Shaping a Nanobody Against the Sulfur Carrier TusA

A cysteine sat in the middle of this site, on a strand running beside a helix, offering both a nonpolar side chain to lean on and a backbone to pair with. It belonged to the target, tRNA 2-thiouridine synthesizing protein A from Gammaproteobacteria. The binder was a nanobody, numbered here straight along its chain. Every structure was computed, and each edit's effect was inferred from the modelled interface, not measured.

The target sequence: MDSSQLKIVTIDAIGQPCPMPLLMLKRALKANSITETKFHLISSDENSEVDILRYCQLHHLQCRFQMISDHEFHYEIAQNMQD

The starting nanobody: QVQLQESGGGLVAAGGSLRLSCAASGNSFKYYGMGWYRQAPGKERELVASITRRGITNYADSVKGRFTISRDNAKNTVYLAMASLKPEDTAVYYCAAGAAQYIGGPGRSESEYNYWGQGTQVTVSS

Predicted structure:
């Protein structure tokens, strides 16, 4: 599947304390086909990093994490195409 | 801004062990993901191992079970412990650092590393 064909779902979790960013991600994953969607989650709670990255690792999702500032964290999440 | 310096390379017999170290200068080490890459003559640079700022590791299949990446954020240092070395492991080993960090398979992470060391030679004799 060519990744340029994926739709992008943005999850704006700025101002949401843990566990809300992870719960919002889980809802978006249920509502959208993982094979057709790339998720962009934005959070401001530094504790979301452990929640999001651990979840992605355990559930075999690709995640690109970037810390923009001490209060802005970006996660690009997609189906792991390694298989 | 980060500067990286590798050490610990050298000549070792097949079956032997080495530990590479990468010292980082600057105040931002604890925010970066770190990786070890290697390049053998005539080959493309390849990922060996990576570690996120919070310690989540990833390894190339060719080194799983033999190599271990670790980091000490208090000492601004990342390590690569290499065991059961083979002649095929002969390469220049590079330490890399970047603010973007990648979870999941050995994806397209090389371009995400903004800072690279000068490299250290590892030579494994048969």
């Amino acid at each position: 599947m060519d990744s340029s064909q994926l739709k992008i779902v943005t999850i704006d979790a700025i101002g949401q304390p843990c566990p809300m960013p992870l719960l919002m991600l889980k809802r978006a994953l249920k509502a959208n086909s993982i094979t057709e969607t790339k998720f962009h989650l934005i959070s401001s709670d530094e504790n979301s990093e452990v929640d999001i990255l651990r979840y992605c690792q355990l559930h075999h999702l690709q995640c690109r994490f970037q810390m923009i500032s001490d209060h802005e964290f970006h996660y690009e999440i997609a189906q792991n195409m390694q298989d | 801004q980060v500067q990286l310096q590798e050490s610990g390379g050298g000549l070792v017999a097949a079956g032997g062990s080495l530990r590479l170290s990468c010292a980082a200068s600057g105040n931002s080490f604890k925010y970066y993901g770190m990786g070890w890459y290697r390049q053998a003559p005539g080959k493309e640079r390849e990922l060996v191992a990576s570690i996120t700022r919070r310690g989540i590791t990833n390894y190339a299949d060719s080194v799983k079970g033999r190599f271990t990446i670790s980091r000490d954020n208090a000492k601004n240092t990342v390590y690569l412990a290499m065991a059961s070395l083979k002649p095929e492991d002969t390469a220049v080993y590079y330490c890399a650092a970047g603010a973007a960090q990648y979870i999941g398979g050995p994806g397209r992470s090389e371009s995400e590393y903004n800072y690279w060391g000068q490299g250290t030679q590892v030579t494994v004799s048969s």

At the outset, the binder's CDR3 paired its backbone with that cysteine, C63, and with the target's F65. CDR2 faced the helix around the target's E49 and L53.

The first round made the CDR3 edits Y102->M and I103->V. The tyrosine had rested on the target's R64, and the isoleucine on L53 and Q57. The pair was predicted to be helpful and became the working design. M102 touched C63 and R64, while V103 packed on L53 and C63 and kept the backbone hydrogen bond. Slimmer side chains may have let the loop settle against the strand.

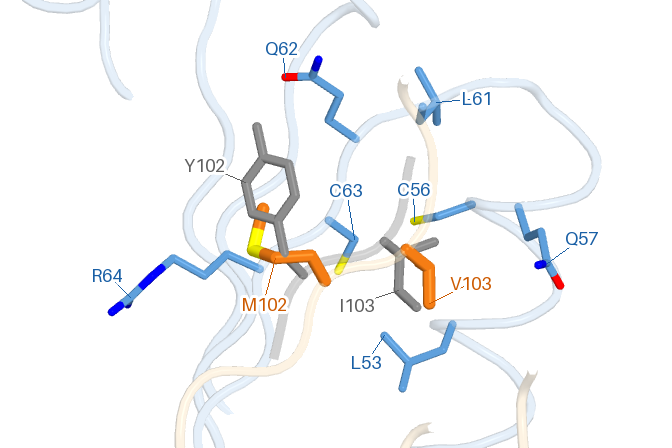
I103->V and Y102->M near the target's L53, C63 and R64, with old side chains gray, new ones orange and target residues blue. Here and below, any dashes link polar atoms that lie close in one sampled model; the text goes by what most predictions agree on, which may be fewer bonds.

Next came A99->I and P106->F in CDR3. The alanine had grazed the target's F65 and Q66, and the proline Q62, N80 and M81. This was a better predicted binder, and both edits stayed. Neither new side chain made a firm contact, though the binder's R53 gained F65 and V103 gained Q57. The benefit may have come indirectly, through the loop's shape.

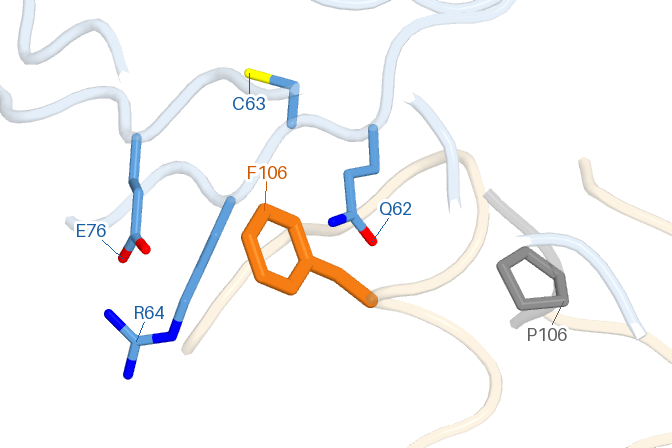
P106->F near the target's Q62, C63, R64 and E76, with the old binder laid onto the new pose.

Round three combined R54->Y in CDR2 with V103->D. The binder's R54 had formed salt bridges with the target's E46 and E49, and V103 had nestled among L53, Q57 and C63. By the model, the variant was far less likely to bind, and it was dropped. No reliable pose emerged. Burying a carboxylate in a largely nonpolar spot was a plausible cause, though the tyrosine could have contributed.

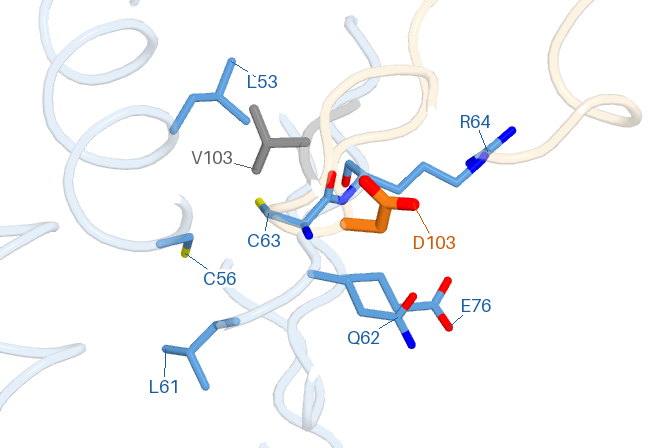
V103->D near the target's L53, C56 and C63, laid onto the earlier design's pose.

In round four, Y31->K changed a CDR1 residue lying on the target's M67, and R53->G changed the CDR2 arginine that met E49 and F65. Together they were predicted to be very harmful and were discarded. K31 still reached M67, but G53 hardly touched E49, and the binder's R54 lost its salt bridge there too. Leaving that glutamate without a charged partner probably mattered.

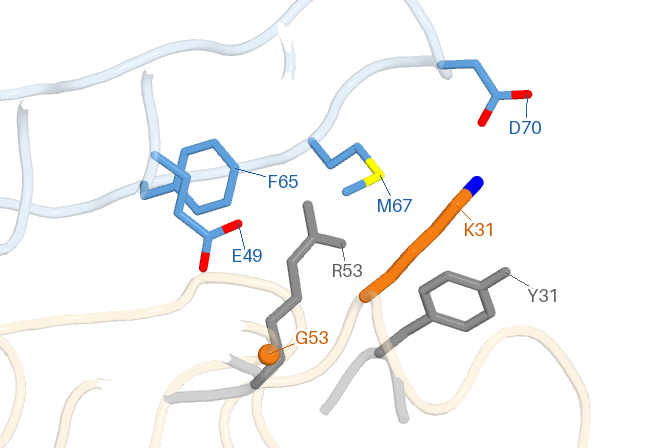
R53->G and Y31->K near the target's E49, F65 and M67.

Round five tried R53->F, V103->H and F106->M. The arginine had paired with the target's E49, the valine had sat against L53 and C63, and the phenylalanine had no steady partner. The result was a far poorer predicted binder and was set aside. The model could not place it with confidence. A lost charge pair and a bulky polar ring at 103 were both reasonable suspects.

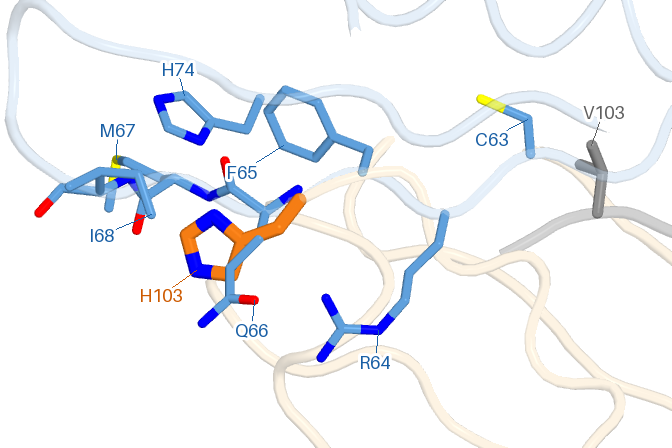
V103->H laid onto the earlier design's pose, with the target's C63, R64, F65 and M67 drawn.

R53->F returned in round six alongside M102->I, replacing the binder's partners for E49 and R64 respectively. This too was predicted to be very harmful, leaving the working design unchanged. Again there was no dependable pose. Phenylalanine cannot balance a glutamate's charge, so suspicion grew around position 53, although that edit never appeared alone.

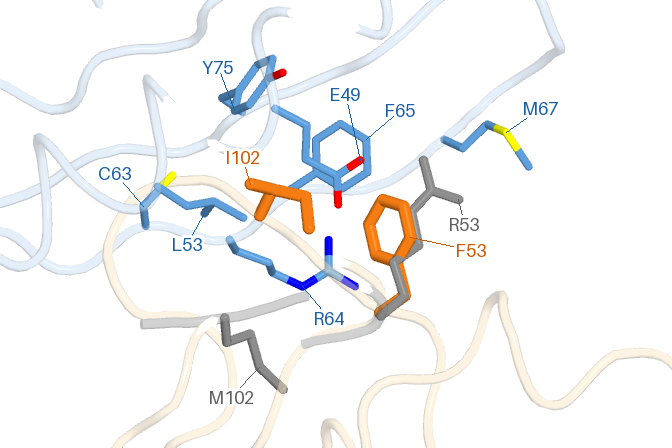
R53->F and M102->I laid onto the earlier design's pose, near the target's E49, R64 and F65.

Round seven brought R54->G, I56->V and A100->T. The binder's R54 had bridged to E46 and E49, I56 had touched the target's V50, L53 and R54, and A100 had leaned on R64. The model made this variant more likely to bind, and it became the working design. G54 only brushed V50, so the old salt bridges were evidently dispensable. V56 now lay on the target's L53, R54 and Q57, T100 reached Q66 as well as R64, and the binder's T52 met L53. A smaller CDR2 may have fitted the helix better, despite bringing the framework's D61 near the target's like-charged D83.

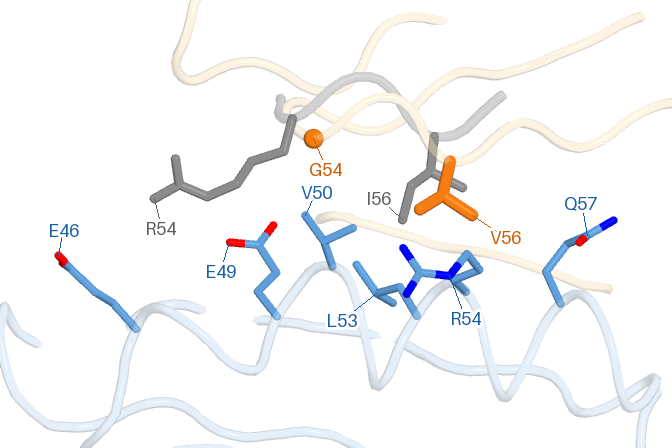
I56->V and R54->G along the target helix, with E49, V50, L53, R54 and Q57 drawn.

Round eight made G104->H and G105->N in CDR3. G104 had skimmed the target's L61, Q62 and N80, while the backbone of G105 had hydrogen-bonded to N80. Predicted to be very harmful, the edits were not kept. H104 did form hydrogen bonds with Q57, N80 and D83, and N105 touched D83, but its backbone bond to N80 was gone. Glycine permits turns that other residues resist, and the new contacts perhaps could not repay that loss.

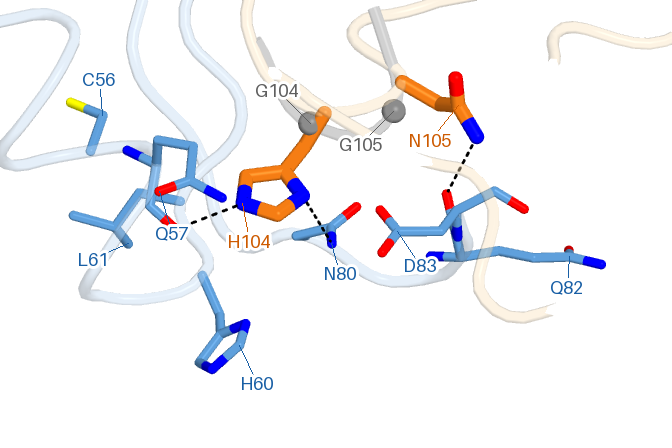
G104->H and G105->N near the target's Q57, H60, N80 and D83.

In round nine the edits were R53->K, M102->A and R108->E. R53 had held the target's E49, M102 had rested on R64, and R108 had no lasting contact. The variant was far less likely to bind, by the model, and was dropped. K53 kept the salt bridge and A102 still touched R64, while V56 lost Q57 and T100 lost Q66. These modest shifts did not explain so large a decline.

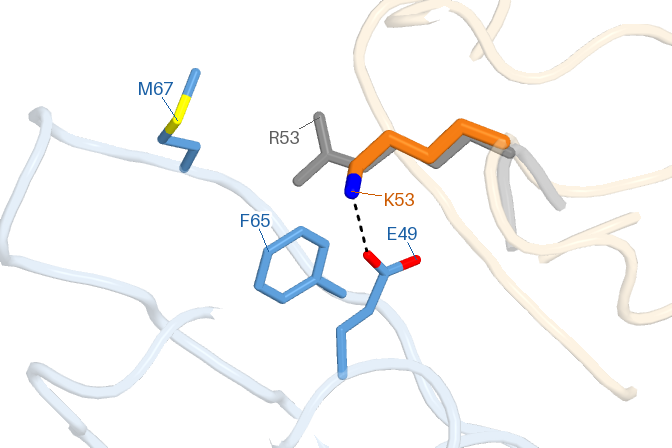
R53->K near the target's E49, F65 and M67.

Round ten restored starting residues with V56->I and F106->P. V56 had lain on the target's L53, R54 and Q57, and F106, in the current working design, covered Q62, C63, R64 and E76, with a backbone hydrogen bond to Q62. A far poorer predicted binder resulted, and it was discarded. I56 traded Q57 for V50, and P106 merely grazed Q62 and M81. Proline has neither a broad ring face nor a backbone NH, which may have cost the loop its hold on the strand.

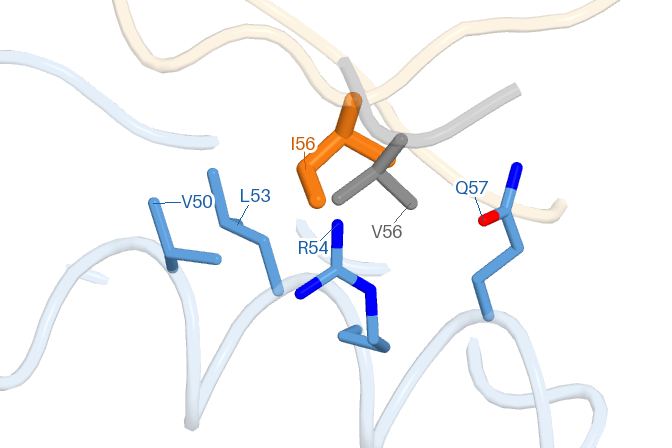
V56->I beside the target's V50, L53, R54 and Q57.

V103->L and G104->T followed in round eleven. The valine had by now been touching the target's L53, C56, Q57 and C63, with the glycine lightly against L61, Q62 and N80. The combination was predicted to be very harmful and was left behind. L103 kept L53 and C63, including the backbone bond, but lost C56 and Q57, while T104 met Q62. Leucine's shape may have fitted poorly, or threonine may have strained the turn.

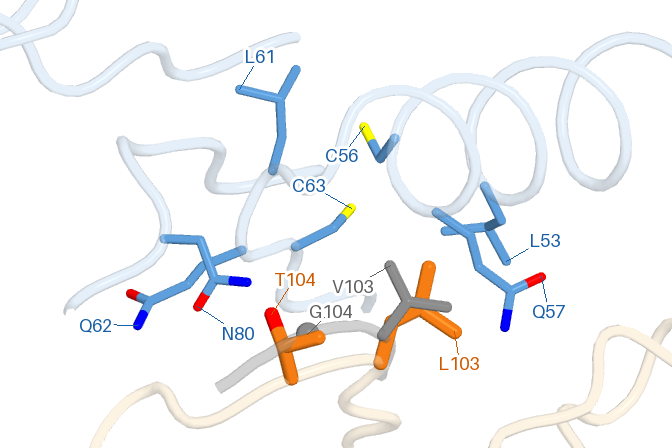
V103->L and G104->T near the target's L53, C56, Q62 and C63.

Round twelve reversed the opening edits with M102->Y and V103->I, at the residues on the target's R64 and between its helix and C63. The model judged binding far less likely, so methionine and valine stayed. Y102 still touched R64, and I103 kept the backbone bond but no longer packed on C63. This echoed the first round and suggested that close packing on the cysteine mattered, though the two edits were never separated.

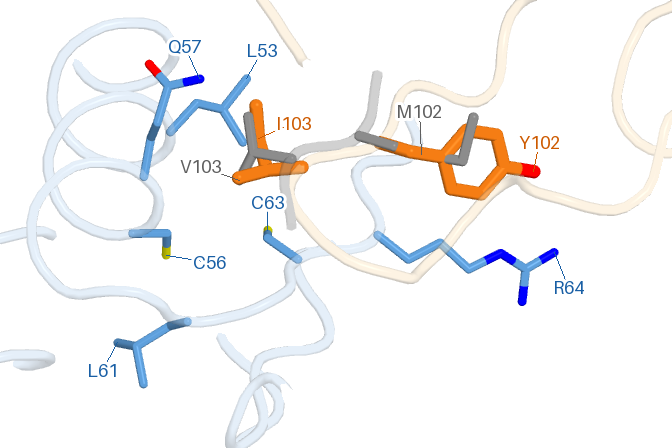
V103->I and M102->Y near the target's L53, Q57, C63 and R64.

Round thirteen paired T100->S with G104->Y. The threonine had spanned the target's R64 and Q66, and the glycine had sat loosely by L61, Q62 and N80. This was a much poorer predicted binder and was not adopted. S100 lost Q66. Y104 hydrogen-bonded to H60 and packed on L61 and N80, but G105 lost its backbone bond to N80. Once more, a side chain at 104 seemed to disturb the turn.

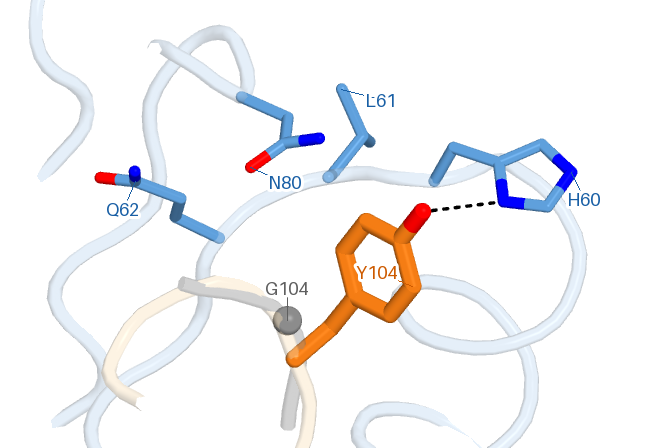
G104->Y near the target's H60, L61, Q62 and N80.

For round fourteen, V56->A altered the binder's contact with the target's L53, R54 and Q57, and T100->Q its contact with R64 and Q66. These edits were predicted to be very harmful and were dropped. With no trustworthy pose, the cause was uncertain. Alanine may have been too short to cover the helix, or glutamine too long beside the strand.

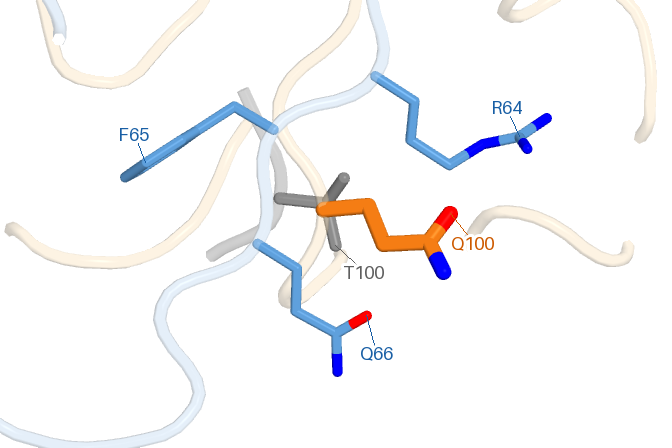
T100->Q laid onto the earlier design's pose, near the target's R64, F65 and Q66.

Round fifteen tested V56->I with F106->L, changing the valine on the target helix and the ring over Q62, C63, R64 and E76. The variant was less likely to bind, by the model, and was set aside. I56 again exchanged Q57 for V50, and L106 found no stable partner. The decline was milder than in round ten, which differed only in having proline at 106, so leucine appeared the more tolerable substitute.

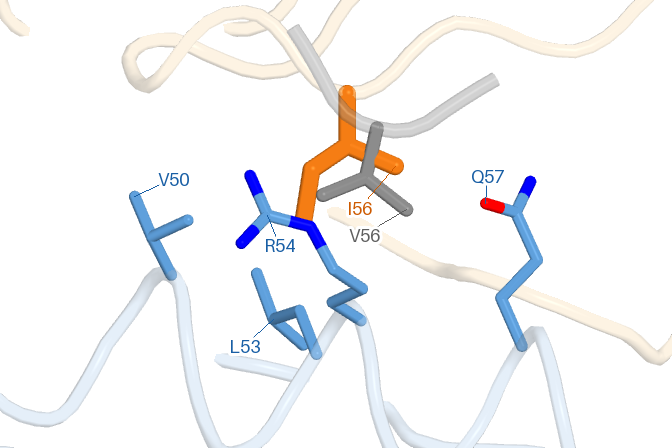
V56->I against the target's V50, L53, R54 and Q57.

In round sixteen, F106->L came with R108->I, replacing the ring on the target strand and an arginine without steady contacts. The outcome was a poorer predicted binder, and the working design stood. L106 touched only the target's Q82, and I108 made no lasting contact. Both leucine variants had given up the strand packing, which pointed toward a role for the aromatic ring.

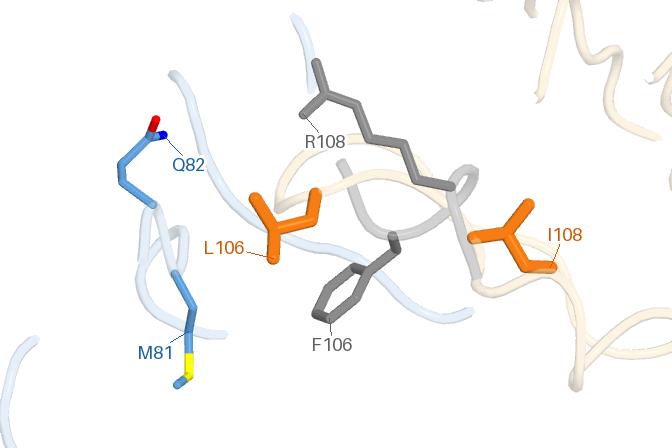
F106->L and R108->I with the target's M81 and Q82, the old binder laid onto the new pose.

The best design overall came from round seven and carried R54->G, I56->V, A99->I, A100->T, Y102->M, I103->V and P106->F. It was a far better predicted binder than the start, although its modelled interface was only moderately confident.

Its sequence: QVQLQESGGGLVAAGGSLRLSCAASGNSFKYYGMGWYRQAPGKERELVASITRGGVTNYADSVKGRFTISRDNAKNTVYLAMASLKPEDTAVYYCAAGITQMVGGFGRSESEYNYWGQGTQVTVSS

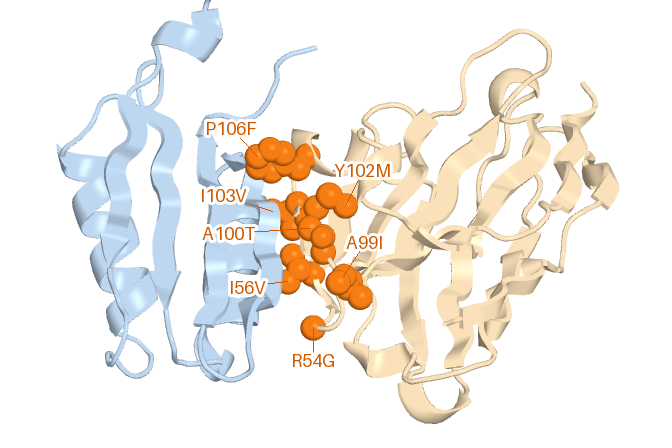
The final complex, with the target pale blue, the binder pale orange and side chains that differ from the start as orange spheres.

For this target, the predictions favored a CDR3 lying along the strand, with the binder's Q101 and V103 pairing backbones with F65 and C63. They favored compact, nonpolar valine at 103, between L53 and C63, and a flexible methionine at 102. T100, M102 and the salt-bridging E112 surrounded the target's R64. Glycines at 104 and 105 preserved the turn, and an aromatic ring at 106 covered the strand. In CDR2, they favored arginine at 53 against E49 and valine at 56 on the helix, while glycine sufficed at 54.

The predictions argued against charge or extra bulk at the binder's 103, side chains at 104, proline at 106 and giving up R53. Because edits always came in groups, most of these preferences remained inferences, but a snug fit repeatedly appeared to matter more than added contacts.